Substitutions in a nanobody against MntR

An arginine projects from a helix of MntR, a transcriptional regulator from Akkermansiaceae, just where the starting nanobody's CDR1 and CDR3 loops meet. Its long side chain offers both a nonpolar stem and a charged tip, on a mostly helical site that also holds histidines, a methionine and several glutamates.

Target sequence: MSTPFTRLSRSAEDYLEAIGHLCRESGKAQVSDVAAMLNVKKPSVTAAVHQLAEEGLITYRRYAPIELTERGKQYADRVIQSHRILQRFLVEIAGLTPERAEIAACSMEHILTFEEIDDMGARLEQQS

Starting nanobody: DVQLQASGGGSVQAGGSLRLSCVASQNSYLFFFWGWYRQVPGSQRERVALIYRRRIYYAGSVEGRFTISRDNAKNSIYLQMNNLKPEDSAVYYCRADDLSDYWGQGTQVTVSS

The two are predicted to dock like this:
């Protein structure tokens, strides 16, 4: 029934994650807000957005905000959920400070498979 | 279930300062977004200052005057508001997002001329 996601590049996932967060706030994402959140220039955002649109993950028209497709929302949510699992694991199990955990989780969420991260999440739920 | 408690609002003269606090009931290290929004009656809420991962966003109207900070040990964020202007008068809301969207009750800031 559900199809596993083929992982995109780290850069594409970082853009999609940022867009996912902005869309959770207001249903859409402004290019300027994505640029600010990722500390990149607007032309870089525009290039990434065109690629994500070609993948069927967002819809984008000139002079309009970015919107997620249903598939794009599902993918963004998976990346976001993976980040949360890693953050929790690194703080609660590995004993990192929240600041250190954030740095590590931002990298690990694009290296580990979704299945590996889900297994880490399952182990968190088994402890008391 | 996470609850957010905002405090520190009040009345000040233009040019004055206030410090807002927002305390999360638990596990704030899981928040992706944590920050402050404000709303004037009849208008939409506007984003004032946010912490996203390790980055900080400020609205242009407050940049250089407001400073957001986070103390993970106390499950808290703060908004230091300096050189306040009458147009900063609003209800300020604390918001956090960890896959669920949490909003605190507002705290009133009133800046008189």
């Amino acid at each position: 029934m559900s199809t596993p996601f083929t992982r995109l590049s780290r850069s594409a996932e970082d853009y999609l994650e940022a867009i996912g967060h902005l869309c959770r706030e207001s249903g859409k994402a402004q290019v300027s807000d994505v640029a600010a959140m990722l500390n990149v220039k607007k032309p870089s955002v525009t290039a990434a957005v065109h690629q994500l649109a070609e993948e069927g993950l967002i819809t984008y028209r000139r002079y309009a905000p970015i919107e997620l497709t249903e598939r794009g929302k599902q993918y963004a949510d998976r990346v976001i959920q993976s980040h949360r699992i890693l953050q929790r694991f690194l703080v609660e199990i590995a004993g990192l400070t929240p600041e250190r955990a954030e740095i590590a989780a931002c990298s690990m969420e694009h290296i580990l498979t979704f299945e590996e991260i889900d297994d880490m999440g399952a182990r968190l739920e088994q402890q008391s | 279930d996470v609850q957010l408690q905002a405090s520190g609002g009040g009345s000040v003269q233009a040019g004055g300062s206030l410090r807002l606090s927002c305390v999360a009931s638990q596990n704030s290290y899981l928040f992706f977004f944590w920050g402050w929004y404000r709303q004037v009656p009849g208008s939409q809420r506007e984003r004032v200052a946010l912490i996203y991962r390790r980055r900080i966003y400020y609205a242009g109207s407050v940049e250089g005057r407001f400073t957001i900070s986070r103390d993970n040990a106390k499950n808290s964020i703060y908004l230091q508001m300096n050189n306040l202007k009458p147009e900063d008068s609003a209800v300020y809301y604390c918001r956090a997002d960890d896959l669920s969207d949490y909003w605190g009750q507002g705290t009133q800031v009133t800046v008189s001329s």

All structures and outcomes here are computed predictions, and real binding may differ. Residues are numbered sequentially along each chain, without an antibody numbering scheme. Every substitution is in the nanobody, and each mutant is built on and compared with the reference, the best design so far.

1. Problem: Binder Leu30 rests against target Arg84, Gln87 and Arg88. Binder Leu99 touches target Ile80, Gln81 and Arg84 and makes a backbone hydrogen bond to Arg24. What do p.Leu30Phe and p.Leu99Thr do? Solution: They are predicted to diminish binding. Phe30 loses target Arg88, while Thr99 keeps only Gln81 and Arg84. Reduced packing and the missing hydrogen bond are plausible causes.

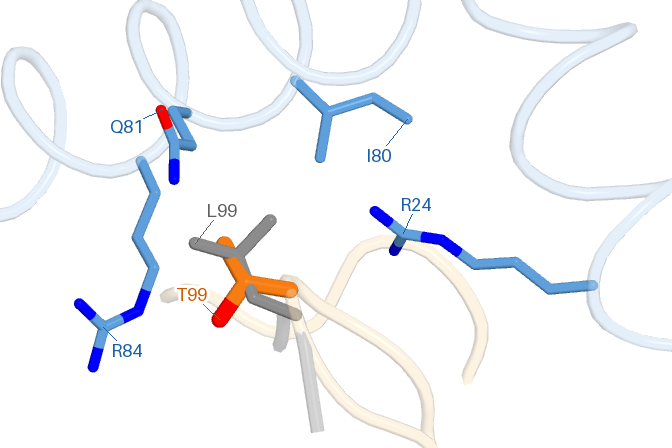
The p.Leu99Thr substitution with target Arg24, Ile80, Gln81 and Arg84, showing the old side chain in gray, the new in orange and the target in blue. Throughout, dashed lines are the polar contacts of just the one model drawn; the discussion ignores those that don't recur across predictions.

2. Problem: Binder Arg95 forms a salt bridge with target Glu25. What happens when p.Arg95Ile accompanies p.Leu30Pro, which removes the leucine beside target Arg84, Gln87 and Arg88? Solution: The mutant is a far poorer predicted binder. Ile95 finds no steady partner, Pro30 meets target Pro98 instead, and binder Tyr29 loses its hydrogen bonds to target Gln87 and Glu92. Proline restricts the backbone, so a distorted CDR1 may compound the lost charge pair.

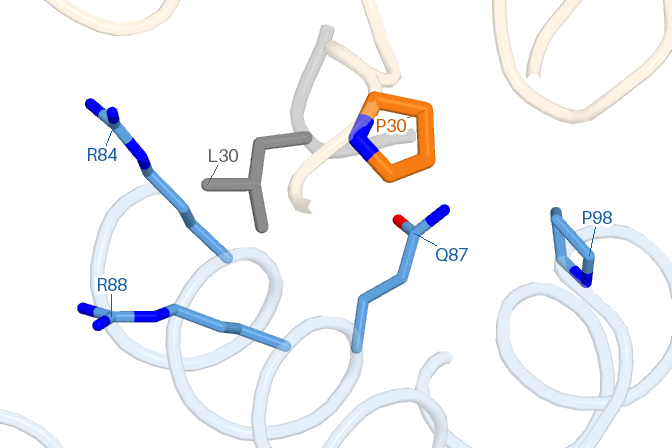
The p.Leu30Pro substitution with target Arg84, Gln87, Arg88 and Pro98.

3. Problem: Binder Arg54 lies against target Glu102 and Ile103. How does p.Arg54Phe fare with p.Leu30Phe, which again alters the contact with the target's Arg84 helix? Solution: Predicted binding is essentially unchanged, and the reference stays. Phe54 keeps the same neighbours, suggesting that charge is dispensable there. Phe30 touches only target Arg84, but new hydrogen bonds from binder Tyr52 to the backbone of target Ala36 and Met37 may compensate.

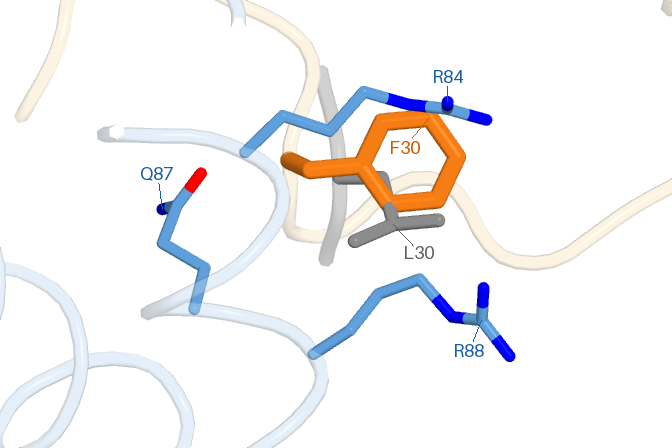
The p.Leu30Phe substitution with target Arg84, Gln87 and Arg88.

4. Problem: Binder Tyr29 covers target Val91 and Pro98 and hydrogen-bonds to Glu92 and, through the backbone, Gln87. Binder Asp98 forms a salt bridge with target Arg84. What follows from p.Tyr29Arg and p.Asp98Trp? Solution: Predicted binding diminishes sharply. Arg29 retains only target Pro98, and Trp98 makes a backbone hydrogen bond to Arg84. Binder Arg53 also loses its salt bridge to target Glu102. These losses probably outweigh a new bridge from binder Asp97 to target Arg84.

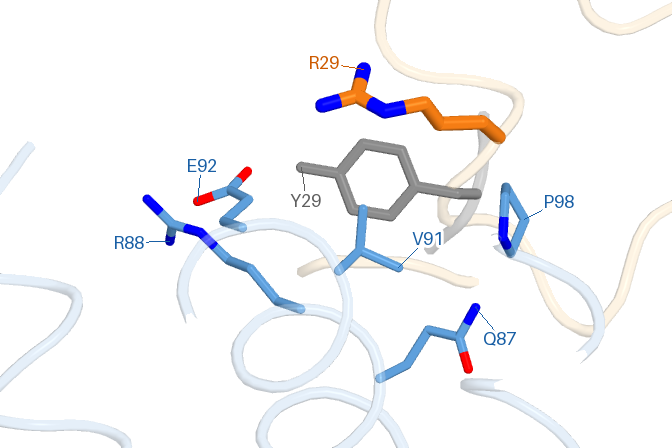
The p.Tyr29Arg substitution with target Gln87, Val91, Glu92 and Pro98.

5. Problem: What if the same positions, facing target Glu92 and Arg84 respectively, receive p.Tyr29Ser and p.Asp98Tyr? Solution: This is a poorer predicted binder. Ser29 touches only target Pro98, while Tyr98 reaches target Arg88 and hydrogen-bonds to Glu92. That bond apparently cannot make up for losing the salt bridges to target Arg84 and, again, Glu102.

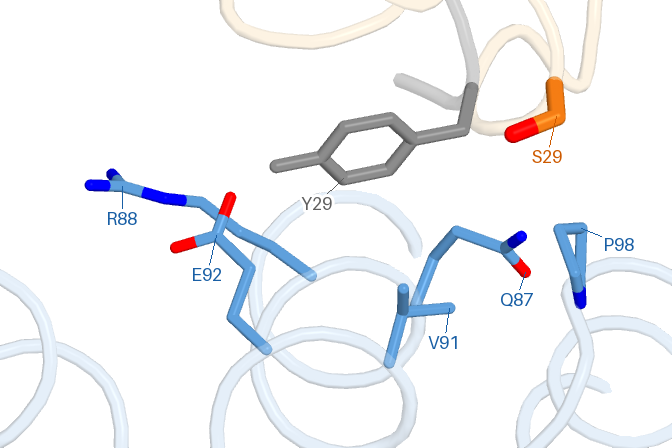
The p.Tyr29Ser substitution with target Gln87, Val91, Glu92 and Pro98.

6. Problem: Binder Tyr29 spans target Val91, Glu92 and Pro98, and binder Arg95 both lies along target Glu25 and pairs with its charge. What comes of p.Tyr29Gln with p.Arg95Lys? Solution: The pair is predicted to diminish binding greatly. Gln29 keeps just the backbone bond to target Gln87, and Lys95 keeps the salt bridge without the packing. Binder Arg53 lets go of target Glu102. Conserving one charge seems insufficient amid these losses.

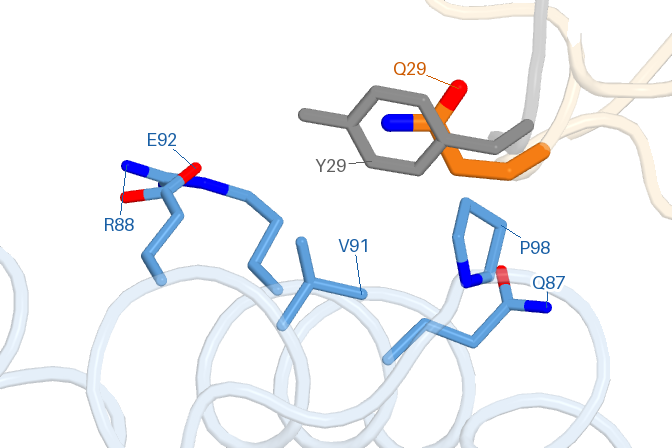
The p.Tyr29Gln substitution with target Gln87, Val91, Glu92 and Pro98.

7. Problem: Binder Phe32 sits among target His21, Ile80, His83 and Arg84, and binder Asp97 forms a salt bridge with target Arg24. What is the effect of p.Phe32Gly and p.Asp97Trp? Solution: Modelled binding diminishes. Trp97 settles against target His21 and Glu25, but Gly32 makes no lasting contact. Having no side chain, glycine probably leaves a gap and loosens the loop.

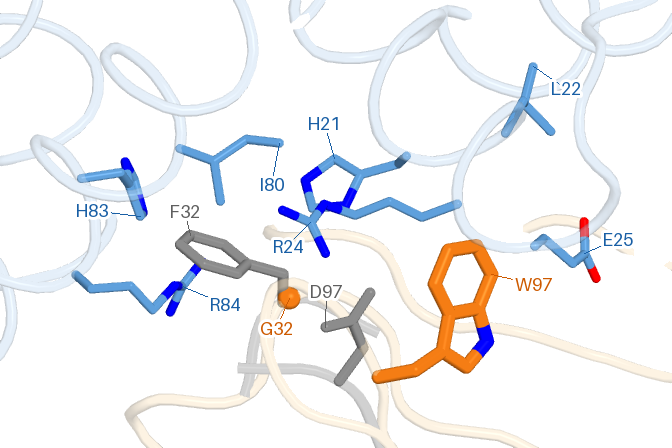
The p.Phe32Gly and p.Asp97Trp substitutions with target His21, Arg24, Glu25, Ile80, His83 and Arg84.

8. Problem: Binder Phe33 touches target His21 and Met37. What if p.Phe33Leu joins p.Asp97Ile, which replaces the charge partner of target Arg24? Solution: Together they are predicted to boost binding, and both enter the reference. Leu33 and Ile97 each contact target Glu25, and binder Arg95 gains a hydrogen bond to that residue's backbone. Binder Phe32 withdraws from target His83 and Arg84. Compact aliphatic side chains may fit better around Glu25, though neither substitution can be credited alone.

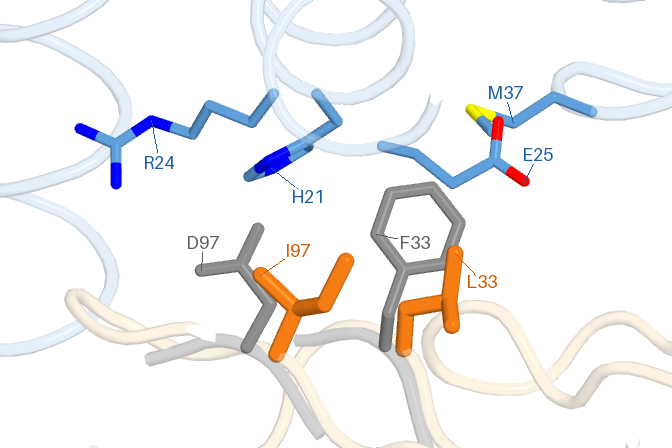
The p.Phe33Leu and p.Asp97Ile substitutions with target His21, Arg24, Glu25 and Met37.

9. Problem: Binder Arg95 now holds target Glu25 by side chain and backbone, while binder Leu99 leans on target Arg84. How do p.Arg95Tyr and p.Leu99Tyr perform? Solution: A much poorer predicted binder results. Tyr95 only grazes target His21 and Arg24, Tyr99 moves to Gln81, and the bridge to target Glu102 breaks. Every mutant replacing Arg95 so far fares badly, which suggests that its hold matters, although it is never changed alone.

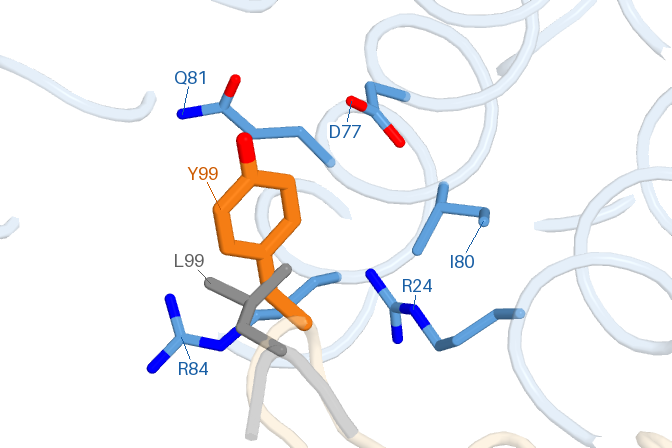
The p.Leu99Tyr substitution with target Arg24, Ile80, Gln81 and Arg84.

10. Problem: Binder Phe32 contacts target His21, and binder Ser100 has no regular partner. What do p.Phe32Leu and p.Ser100Arg bring? Solution: They are predicted to diminish binding. Leu32 shifts to target Ile80 and His83, Arg100 merely brushes target Arg24, and binder Arg95 loses its bond to the backbone of target Glu25. The added positive charge may be unwelcome near another arginine, or the leucine may be responsible.

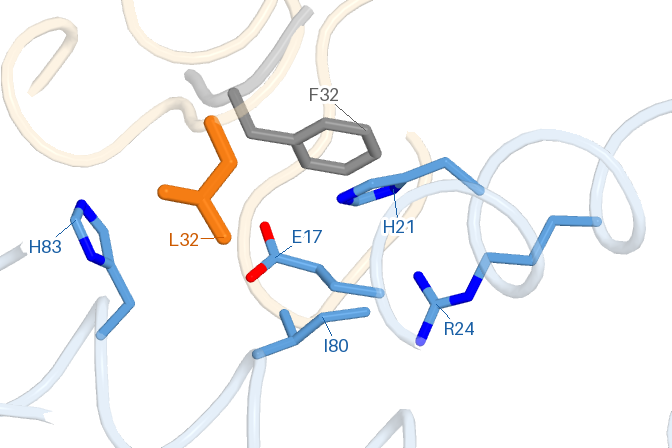
The p.Phe32Leu substitution with target His21, Ile80 and His83.

11. Problem: Suppose p.Phe32Leu, beside target His21, comes with p.Asp98Asn, at the salt bridge to target Arg84. What then? Solution: Predicted binding is greatly diminished. Leu32 touches target His21, Ile80 and His83, but Asn98 only rests against Arg84, and the bridge to target Glu102 disappears. Asparagine has nearly the shape of aspartate, so the missing charge is a likely contributor.

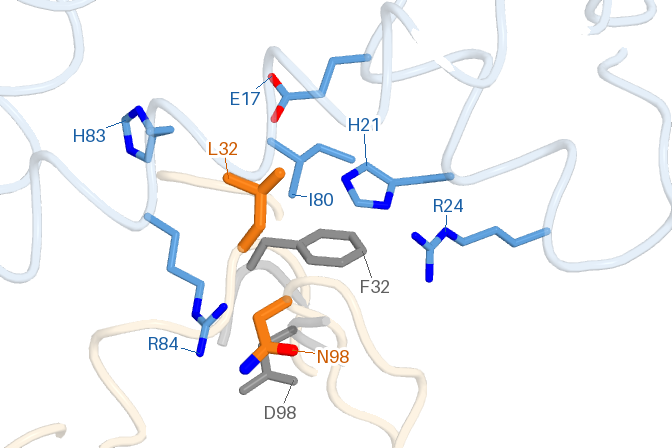
The p.Phe32Leu and p.Asp98Asn substitutions with target His21, Ile80, His83 and Arg84.

12. Problem: Glutamine reaches farther than asparagine. With the same contacts to target His21 and Arg84 in play, how do p.Phe32Leu and p.Asp98Gln compare with the reference? Solution: They too give a far poorer predicted binder. Leu32 lies on target Ile80 and His83, Gln98 hydrogen-bonds to Arg84, and the Glu102 bridge is again absent. A neutral hydrogen bond appears to be a weak replacement for the charge pair.

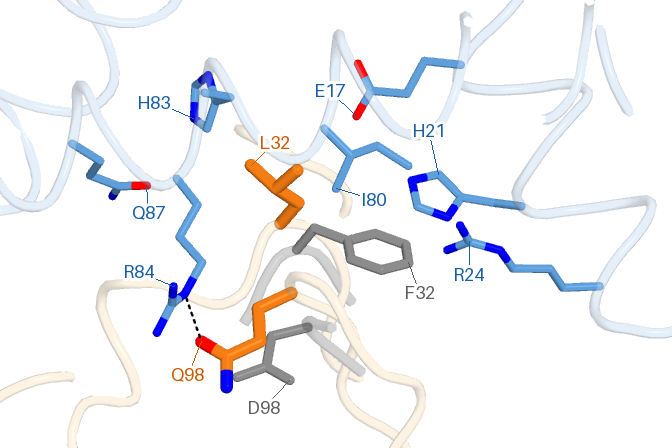
The p.Phe32Leu and p.Asp98Gln substitutions with target His21, Ile80, His83 and Arg84.

13. Problem: Binder Tyr52 touches target Met37, while binder Arg53 bridges target Glu17 and Glu102 and lies against His83. Where do p.Tyr52Phe and p.Arg53His lead? Solution: The mutant is a poorer predicted binder, and it shifts on the target. Phe52 contacts target Glu17, Ala18, Met37 and Leu38, but His53 reaches only Glu17, with a hydrogen bond. Shorter and mostly neutral, histidine probably cannot span the glutamates.

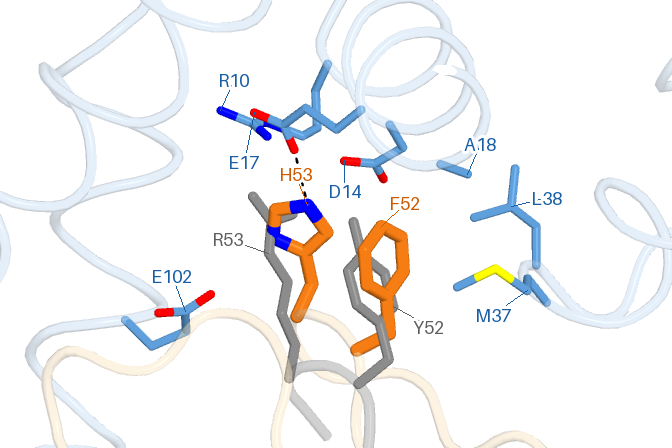
The p.Tyr52Phe and p.Arg53His substitutions with target Glu17, Ala18, Met37, Leu38 and Glu102.

14. Problem: Binder Tyr29 engages target Gln87, Val91, Glu92 and Pro98, and binder Phe32 meets target His21. What results from p.Tyr29Ser and p.Phe32Gln? Solution: Predicted binding holds about level, and neither is retained. Ser29 keeps target Pro98 and the backbone bond to Gln87. Gln32 keeps His21 and adds its own hydrogen bond to Gln87, perhaps offsetting the lost tyrosine contacts. In this combination, neither ring seems essential.

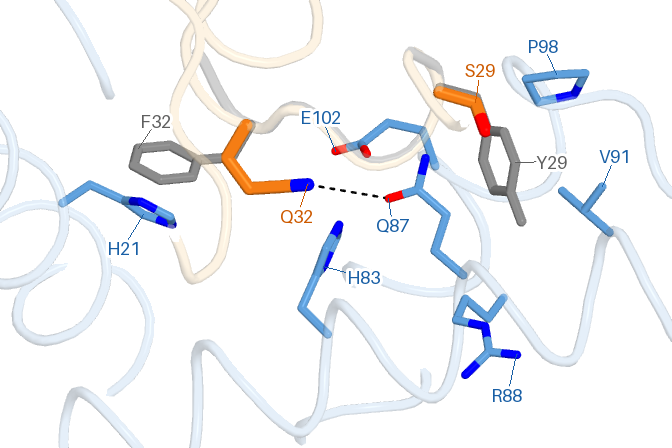
The p.Tyr29Ser and p.Phe32Gln substitutions with target His21, Gln87, Val91, Glu92 and Pro98.

15. Problem: Binder Tyr52 rests on target Met37, and binder Leu99 on target Arg84. What do p.Tyr52Asn and p.Leu99Gln do? Solution: They are predicted to boost binding, and both are kept. Asn52 still touches Met37, while Gln99 lies along Arg84, hydrogen-bonds to it and makes a backbone hydrogen bond to target Arg24. Binder Phe32 gains target Glu17 and Ala18, and binder Leu33 trades target Glu25 for Met37. The combined gains probably outweigh the bonds that binder Tyr37 and Arg47 lose to Glu25.

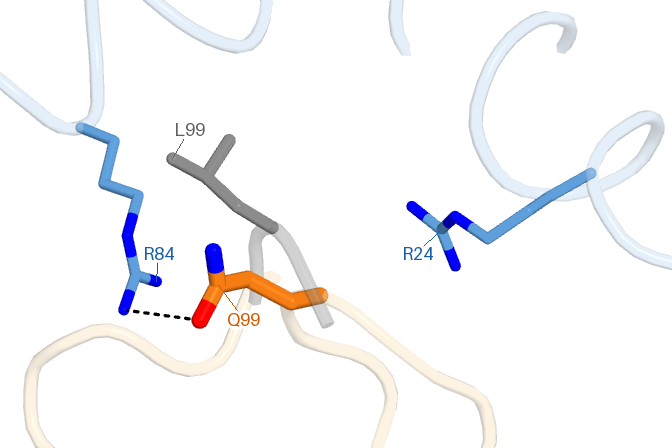
The p.Leu99Gln substitution with target Arg24 and Arg84.

The best design overall carries p.Phe33Leu, p.Tyr52Asn, p.Asp97Ile and p.Leu99Gln. It is a far better predicted binder than the start, and its interface is modelled with confidence.

Final sequence: DVQLQASGGGSVQAGGSLRLSCVASQNSYLFFLWGWYRQVPGSQRERVALINRRRIYYAGSVEGRFTISRDNAKNSIYLQMNNLKPEDSAVYYCRAIDQSDYWGQGTQVTVSS

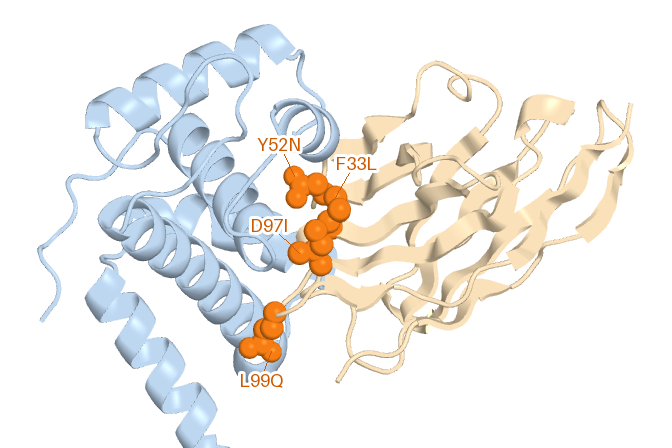
The whole final complex, with MntR in pale blue, the nanobody in pale orange and side chains that differ from the start as orange spheres.

What, then, does MntR want from a binder? The predictions favor well-placed charges: binder Asp98 against target Arg84, and binder Arg53 between target Glu17 and Glu102. They also favor keeping binder Arg95, though its contact with target Glu25 is absent from the final model, so its role there is unexplained.

Around these charges, the favored binder has Tyr29 and Leu30 along the target helix bearing Gln87, and a side chain at position 32 that reaches target His21. Aliphatic residues at binder positions 33 and 97 are favored as a pair, as are amides at 52 and 99. The predictions argue against neutralizing binder positions 53 or 98, and against proline at 30 or glycine or leucine at 32, bearing in mind that each of these lessons comes from paired substitutions.